# Side-chain swaps in a minibinder for dihydrolipoyl dehydrogenase

Target, bacterial dihydrolipoyl dehydrogenase: MGLTEAQAQEKGLEVQVGKFPFTALGKAQVLAETAGFVKIVGDGKSGQILGVHIIGPRATDLIAVGGLAVELKASMEQLAETIFAHPTISEAVKEAAEDFLGRAIHLPQRKG

Starting binder: SYVVAIYSGKGYKIIDIDEAVEASNSDDPSEVVEEIVEEIEEYLEDKGDIEEIIEVLIEIVEIILN

Predicted structure:
């Protein structure tokens, strides 16, 4: 079940988000396709992935990873531990999960 | 091509931004973005999501119109 942050809060869930801009991704820089971001919404207590929003290059292909994660009720930790090919645009999804977990290495600046 | 993809509790929505620019037949990024937002806003619930998305969409539409 995919939920927005607002929908999860209406159900009394403690939600958190992870974000990763394509400008922070080396492969996107190489391709000169840097506009946009990945946003992933999860349960702050369980880490269950609740929703995924992607704007940017190849988002049609990238959203499949998020959709499967939502449908399988995967955890943010499982997504972050998944091996993604490097360098790829799909790494943005993994990096958003890392941001959710407080483990983002490549983000230029965090804004609350 | 640039795409908006939203997977949420209301379903999913995918919009090819390059095609939306062409279909709009407008050279004003704000007009194109407004049309896109009208298609996706029911999949988003609060103004925070929409405002962030508008800023990114304007940047992308400007790139496409160049």
């Amino acid at each position: 079940m995919g939920l927005t942050e607002a929908q999860a809060q209406e159900k009394g869930l403690e939600v958190q988000v992870g974000k990763f801009p394509f400008t922070a991704l080396g492969k996107a820089q190489v391709l000169a396709e840097t506009a946009g971001f990945v946003k992933i919404v999860g349960d702050g207590k369980s880490g269950q992935i609740l929703g995924v929003h992607i704007i940017g290059p190849r988002a049609t292909d990238l959203i499949a990873v998020g959709g499967l994660a939502v449908e399988l009720k995967a955890s943010m930790e499982q997504l972050a531990e998944t091996i993604f090919a490097h360098p790829t645009i799909s790494e943005a999804v993994k990096e958003a999960a890392e941001d959710f977990l407080g483990r983002a290495i490549h983000l230029p600046q965090r804004k609350g | 091509s640039y795409v908006v993809a939203i997977y949420s509790g209301k379903g999913y929505k995918i919009i090819d931004i390059d095609e939306a620019v062409e279909a709009s037949n407008s050279d004003d990024p704000s007009e194109v973005v407004e049309e896109i937002v009208e298609e996706i806003e029911e999949y988003l619930e609060d103004k925070g999501d929409i405002e962030e998305i508008i800023e990114v969409l304007i940047e992308i539409v400007e790139i496409i119109l160049n």

All structures and binding effects described here are computed predictions, not measurements.

## Mutant 1

Q: What does S8T/I14M/I17V/L57V do to the starting binder?

A: Predicted affinity is about the same, so the starting design remains the current lead. Binder Met14 rests against target Thr60, which Ile14 only grazes. The swaps at 8 and 17 give up faint contacts with target Gly2 and Ile55, respectively, while position 57 stays at the fringe of the interface.

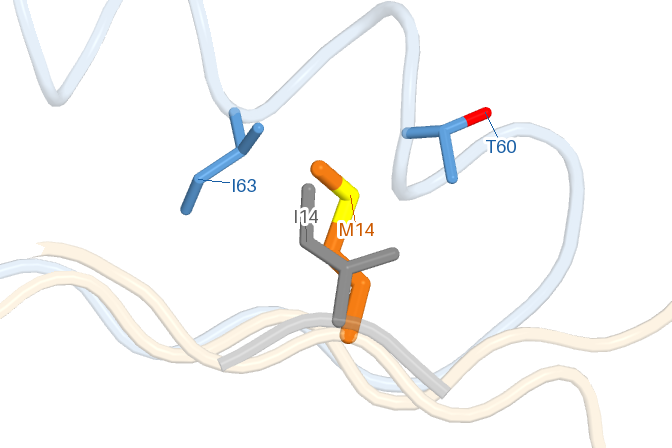
I14M beside target Thr60 and Ile63, with the old side chain gray, the new one orange and target residues blue. The close-ups each come from a single predicted structure, whose polar contacts are dashed; the text follows the consensus of the predictions, so the two can differ.

## Mutant 2

Q: How does I17K/E52I/I63Q compare with the current lead?

A: Predicted affinity decreases sharply, and the mutant is dropped. Binder Glu52 forms a salt bridge with target Lys19, which isoleucine cannot do, and binder Lys17 would bring a charge near the target's nonpolar Ile55. Either could hurt, but the mutant has no reliable placement to inspect.

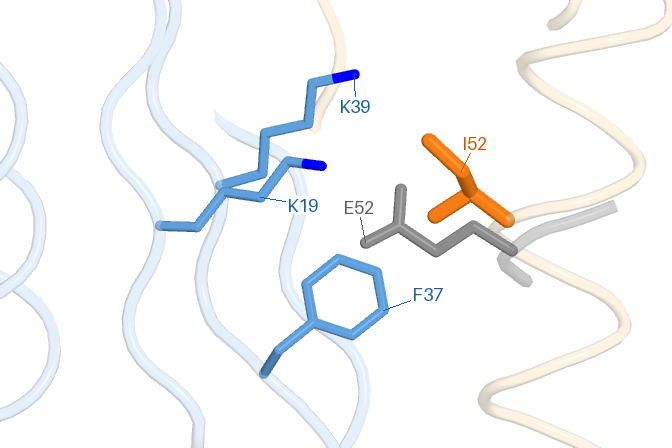
E52I laid onto the earlier design's pose, with target Lys19, Phe37 and Lys39.

## Mutant 3

Q: What follows from V56E alone, in the binder's third helix?

A: Predicted affinity hardly moves, and valine stays. Binder Glu56 keeps valine's contacts with target Phe37 and Ile55, adding a hydrogen bond to the target's Gly36 backbone and a salt bridge with its Arg110. However, binder Tyr7 stops packing against target Glu71. That loss, or the cost of partly burying a charge, may offset the gains.

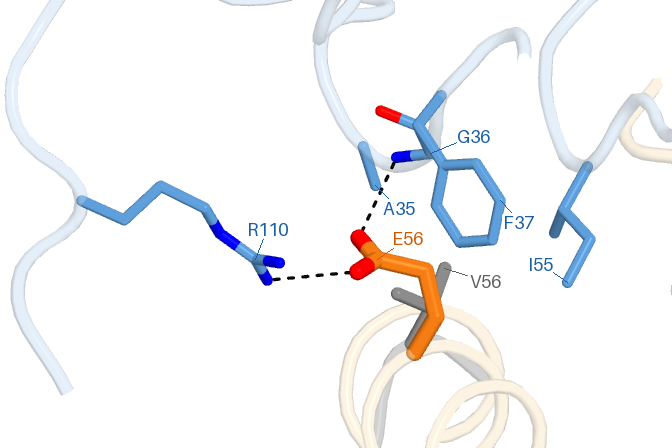
V56E with target Gly36, Phe37, Ile55 and Arg110.

## Mutant 4

Q: How does the complex respond to A5H/S8E/E45Y?

A: These swaps are predicted to destabilize it greatly and are not kept. Binder Ala5, in the first strand, pairs its backbone with target Ile54 and tucks its methyl group against target Ala59 and Ile63. Histidine may not fit there, though the pose is uncertain and the two loop swaps could contribute.

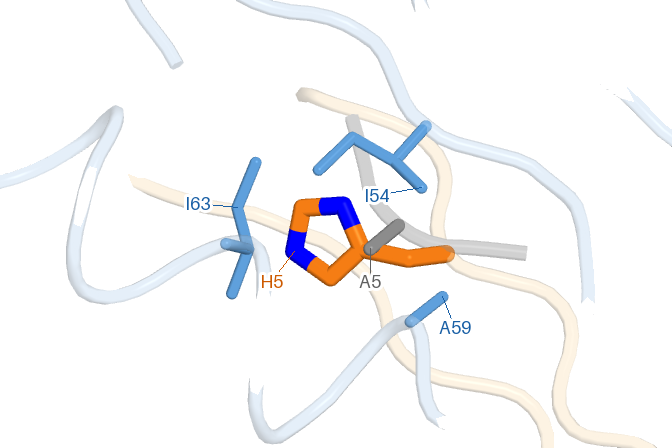
A5H with target Ile54, Ala59 and Ile63.

## Mutant 5

Q: What happens when E52D shortens an acidic side chain in the binder's third helix?

A: Predicted affinity increases, making this the current lead. Binder Glu52 lies against target Phe37 and pairs with target Lys19. Aspartate keeps both contacts and adds a salt bridge with target Lys39. The shorter side chain seems to hold its charge where both lysines can reach it.

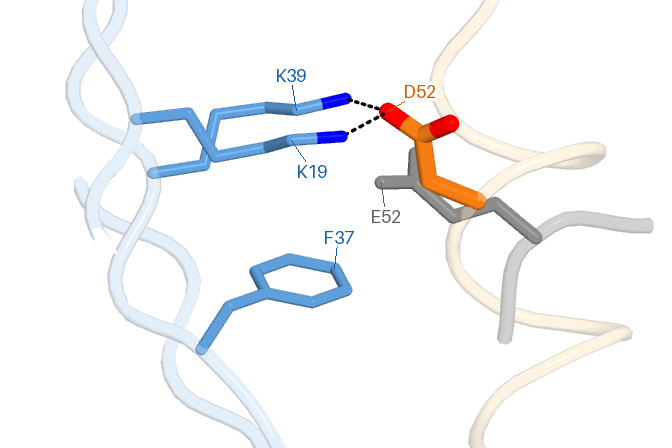
E52D with target Lys19, Phe37 and Lys39.

## Mutant 6

Q: What is the effect of S1D/Y2Q/I53R?

A: Predicted affinity decreases steeply, so the current lead stands. In that lead, binder Tyr2 covers target Ala35, Gly56 and Pro57, and binder Ile53 meets target Ile55. Glutamine and arginine may suit these nonpolar surfaces poorly, but the mutant cannot be placed with confidence and no swap is isolated.

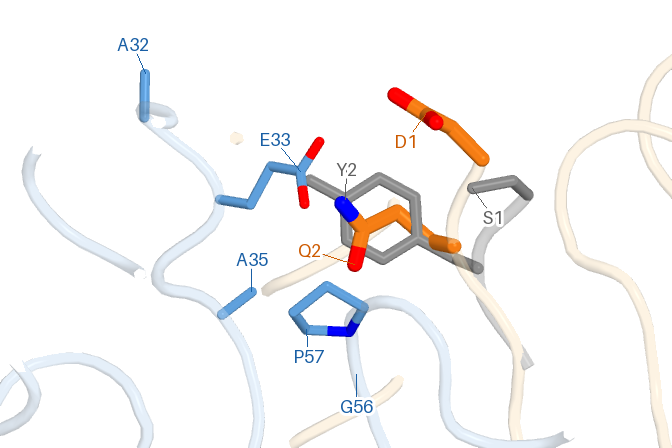
S1D/Y2Q with target Ala32, Glu33, Ala35, Gly56 and Pro57.

## Mutant 7

Q: How does A5I/D49L/D52N/V56H fare?

A: It is predicted to destabilize the complex severely and is set aside. Binder Asp49 pairs with target Lys39, and binder Asp52 with target Lys19 and Lys39; both acids lose their charge here. Larger side chains also replace binder Ala5 and Val56. With no dependable pose, lost salt bridges and crowding are both plausible causes.

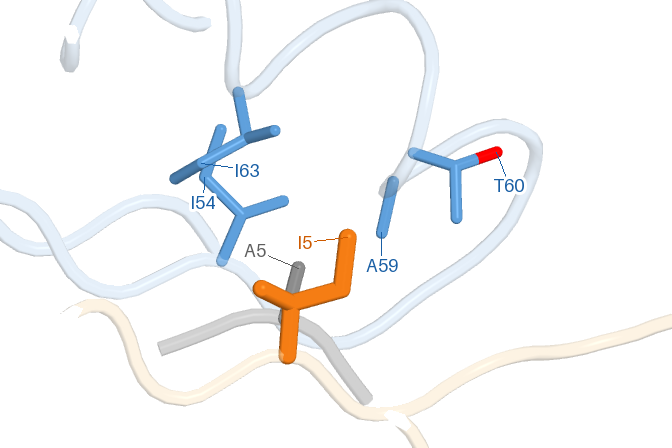
A5I with target Ile54, Ala59, Thr60 and Ile63.

## Mutant 8

Q: What does A5Y do on its own?

A: A large decrease in predicted affinity follows, and alanine stays. This swap alone leaves the binder without a convincing pose. The space beside target Ala59 and Ile63 probably admits little more than a methyl group, so a ring could pry the paired strands apart. That also fits the mutants carrying histidine or isoleucine here.

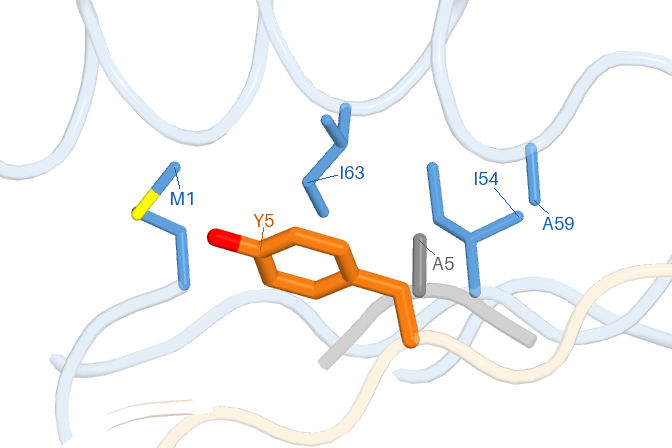
A5Y with target Met1, Ile54, Ala59 and Ile63.

## Mutant 9

Q: What comes of V3N/Y12L/K47E?

A: The trio is predicted to stabilize the complex and is carried forward. Binder Leu12, in the second strand, makes a hydrophobic contact with target Ile63, whereas Tyr12 has no lasting partner. Binder Asn3 keeps the backbone hydrogen bond to target Gly56 while its packing moves from target Ala59 to Thr60. Position 47 stays unengaged. Leucine is a plausible contributor, but it is not tested alone.

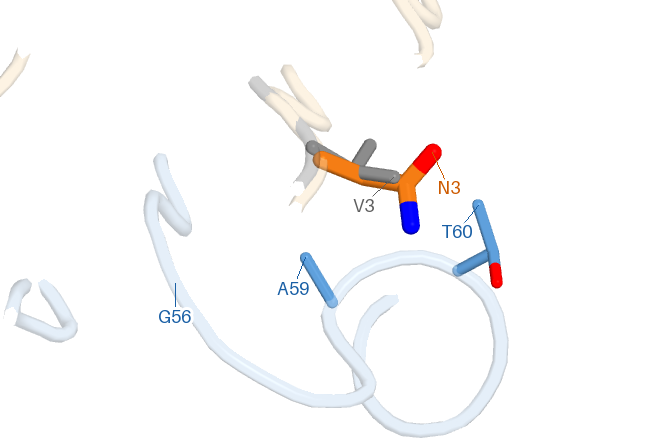
V3N with target Gly56, Ala59 and Thr60.

## Mutant 10

Q: How does V4I/D46S/L57A affect the complex?

A: Predicted affinity increases, and this mutant becomes the current lead. Binder Asp46 sits near target Glu5, so neutral serine may relieve repulsion. Binder Ile4 retains valine's contact with target Ile55, which position 57 still only brushes. Binder Ile17 and Ile60 now settle against that same target residue as binder Ile53 eases away, and binder Asp49 loses its salt bridge. The three swaps share the credit.

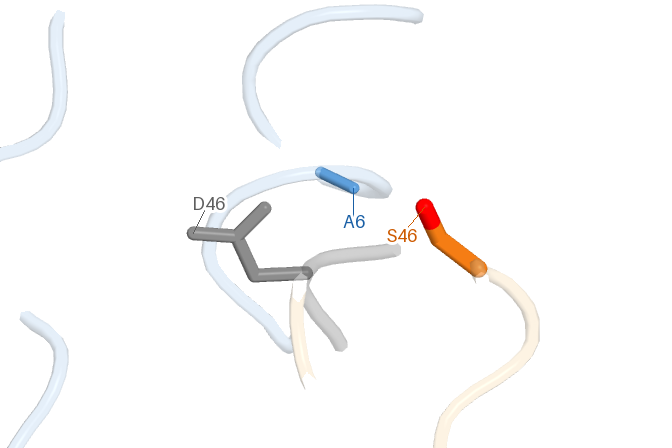
D46S near target Ala6, with the old binder laid onto the new pose.

## Mutant 11

Q: What results from S8E/I17E/L44V?

A: Predicted affinity decreases greatly, and none of the swaps is kept. Binder Ile17 now lies against target Ile55, where a carboxylate would be a poor substitute for hydrocarbon. Binder Ser8 and Leu44 make only glancing contacts. Position 17 is therefore a suspect, although the mutant's placement is unresolved.

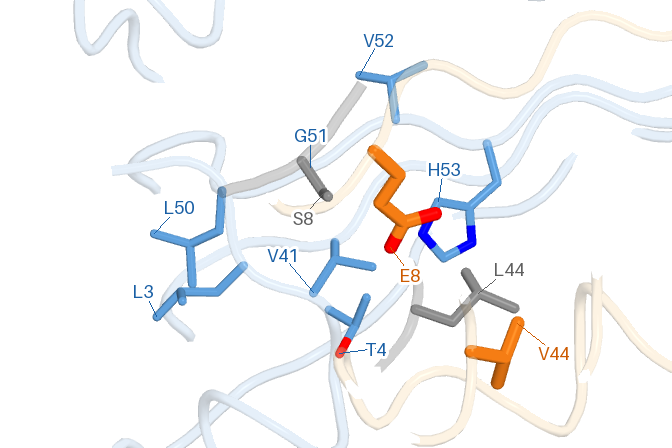
S8E/L44V laid onto the earlier design's pose, with target Leu3, Thr4, Leu50 and His53.

## Mutant 12

Q: How does N3L/I17M/D52F/V56W compare?

A: It is predicted to destabilize the complex strongly and is discarded. Binder Phe52 still touches target Lys19 and Lys39 but forms no salt bridges, binder Trp56 extends to target Pro21, and the pose shifts. Positions 3 and 17 keep their partners. Added bulk apparently cannot replace charge pairing, even though binder Asp49 regains its bridge to target Lys39.

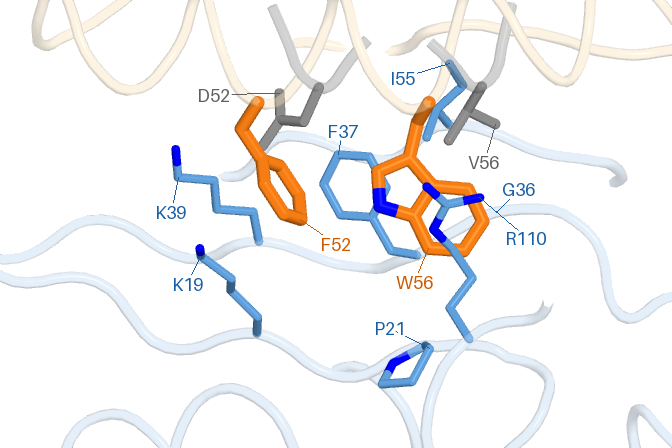
D52F/V56W with target Lys19, Pro21, Phe37, Lys39 and Ile55.

## Mutant 13

Q: What does the single swap V56L do?

A: Predicted affinity decreases, so valine remains. Binder Leu56 reaches target Gly36 as well as Phe37 and Ile55, and binder Tyr2 gains target Ala35. Yet binder Ile17 loses target Ile55, and binder Ile60 loses target Ala35. Leucine's branched tip may push these neighbouring contacts apart.

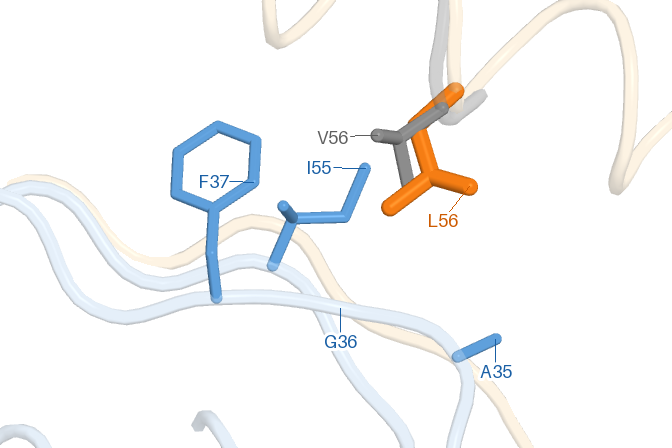
V56L with target Ala35, Gly36, Phe37 and Ile55.

## Mutant 14

Q: What happens with E31I/I53M/V56E?

A: Together they are predicted to stabilize the complex, and all enter the current lead. Where binder Ile53 only skims the surface, flexible Met53 lies across target Phe37, His53 and Ile55. Binder Glu56 again hydrogen-bonds to the target's Gly36 backbone, while position 31 has no regular partner. Since V56E alone is neutral in an earlier background, methionine may matter, but so may the combination.

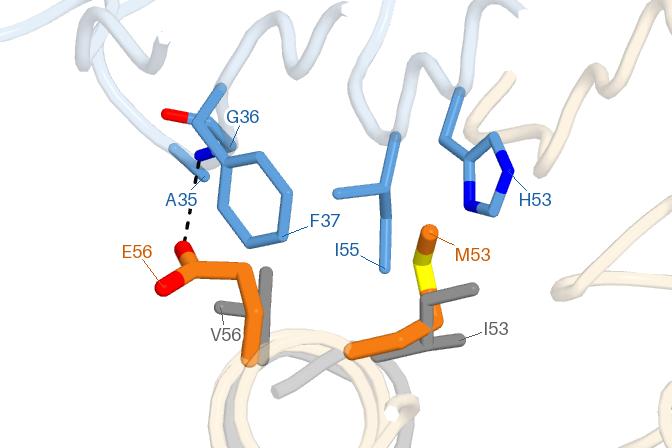
I53M/V56E with target Gly36, Phe37, His53 and Ile55.

## Mutant 15

Q: What is the outcome of Y2E/S8R/K10Y/E45R?

A: There is a steep decrease in predicted affinity, and the current lead is retained. Y2E removes the ring resting on target Gly56 and Pro57, while the other swaps alter charge at loop positions that only just reach the target. No trustworthy pose emerges, so the contacts cannot settle the cause.

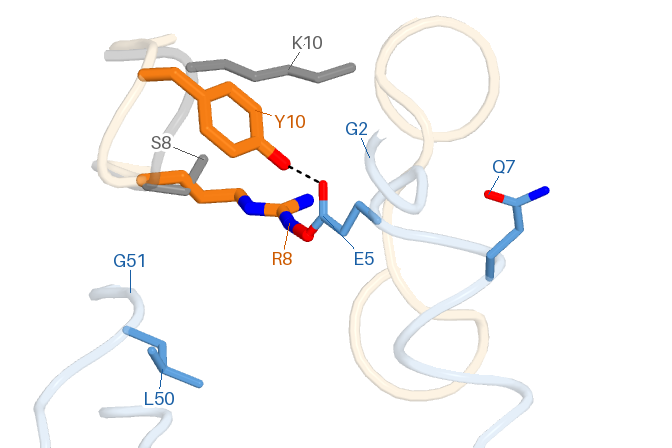
S8R/K10Y with target Gly2, Glu5, Gln7, Leu50 and Gly51.

## Mutant 16

Q: What does A23E, in the binder's first helix, do?

A: Predicted affinity is essentially unchanged, and the swap is not adopted. Neither alanine nor glutamate here touches the target consistently, so the added charge probably faces solvent.

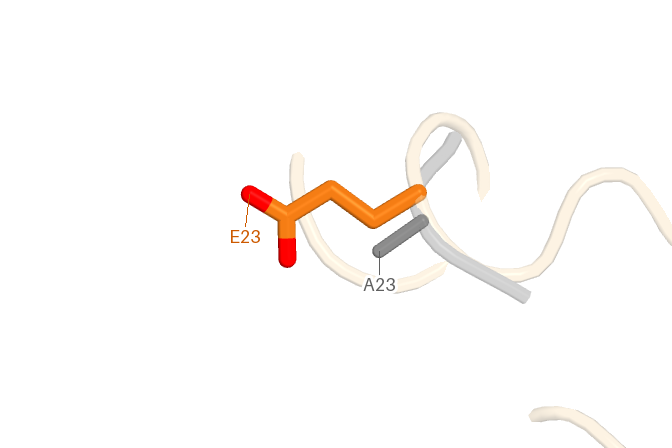
A23E, with no target residue close enough to be drawn.

## Mutant 17

Q: How does D16N/V32I/E42P/E47L fare?

A: Predicted affinity increases, and all four swaps are kept. Binder Leu47 nestles against target Val41 and Leu50, a hydrophobic patch that Glu47 leaves unused. Binder Leu44 moves from target Thr4 to His53, and binder Asp49 is no longer near the like charge of target Glu5. Covering the patch is a likely benefit, though the other swaps, which lack steady contacts, could help indirectly by reshaping the binder.

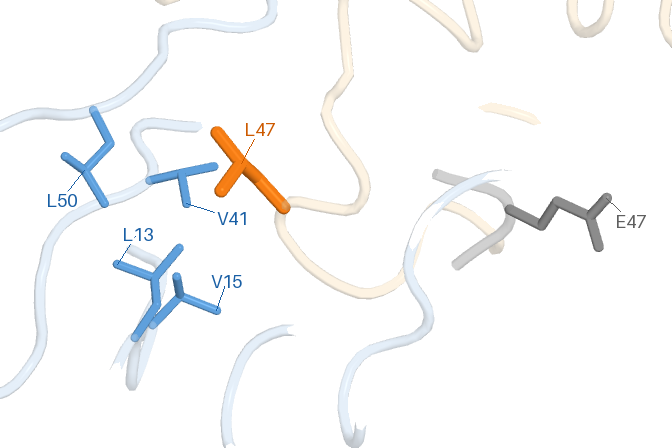
E47L near target Leu13, Val15, Val41 and Leu50, with the old binder laid onto the new pose.

## Mutant 18

Q: What follows from L12V/I50L/M53E?

A: The set is predicted to destabilize the complex greatly and is dropped. Binder Glu53 gains a salt bridge with target Lys39 and a hydrogen bond to target His53, but loses methionine's contact with target Ile55. Binder Val12 scarcely reaches target Ile63, and position 50 remains marginal. Binder Leu44 and Leu47 lose target His53 and Val41, respectively. The new polar bonds seem not to repay the lost packing.

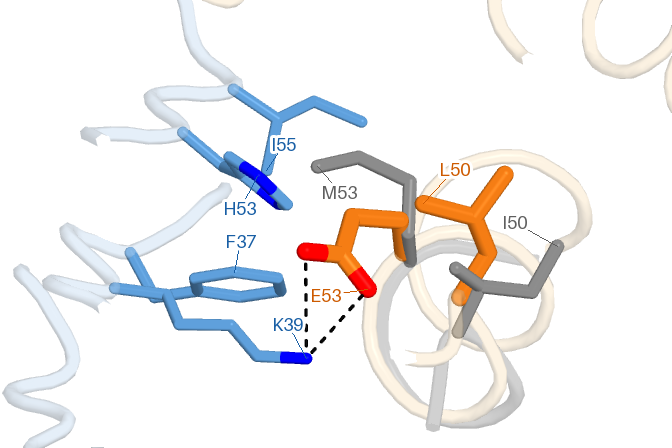
I50L/M53E with target Phe37, Lys39, His53 and Ile55.

## Mutant 19

Q: What does the loop swap S46R do?

A: Predicted affinity stays about level, and serine is retained. Binder Ser46 hydrogen-bonds to the backbone of target Leu3, whereas arginine bonds to that of target Val15. Binder Glu45 replaces Leu47 against target Val41 and Leu50, and binder Leu44 leaves target His53. The loop appears to trade one set of contacts for another of similar value.

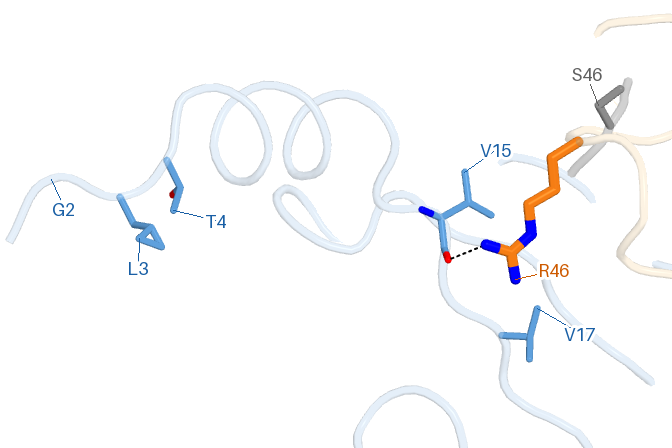
S46R with target Gly2, Leu3, Thr4, Val15 and Val17.

## The resulting design

Mutant 17 is the best overall, with a confidently modelled interface and much higher predicted affinity than the starting binder.

Its sequence: SYNIAIYSGKGLKIINIDEAVEASNSDDPSIIVEEIVEEIEPYLESLGDIEDMIEEAIEIVEIILN

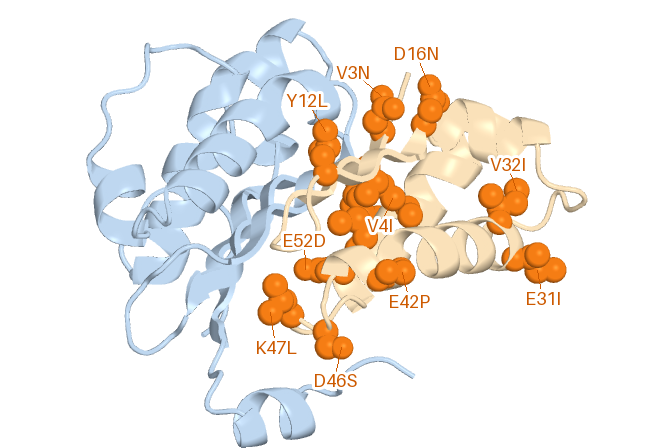
The whole final complex, with the target pale blue, the binder pale orange and side chains that differ from the start as orange spheres.

## What this target wants from a binder

The predictions favor a strand whose positions 3, 5 and 7 pair with the backbone of target Gly56, Ile54 and Val52. Binder position 5 is best kept small, as alanine. Binder Tyr7, never varied, lies along the target helix from Ile63 to Glu71, and binder Leu12 joins it on target Ile63.

They also favor nonpolar cover for target Ile55, supplied by binder Ile4, Ile17, Met53 and Ile60, and a leucine at binder position 47 for target Val41 and Leu50. These preferences rest on grouped swaps. The clearest isolated gain is binder Asp52, a short acid that reaches target Lys19 and Lys39. Binder position 56 accepts valine or glutamate, and a neutral residue at 46 avoids a like charge near target Glu5.

The predictions argue against bulk at binder position 5 and leucine at 56. With less certainty, they also disfavor removing the charge at 52, replacing binder Tyr2 with glutamine or glutamate, and placing charges at binder positions 8, 17 or 53.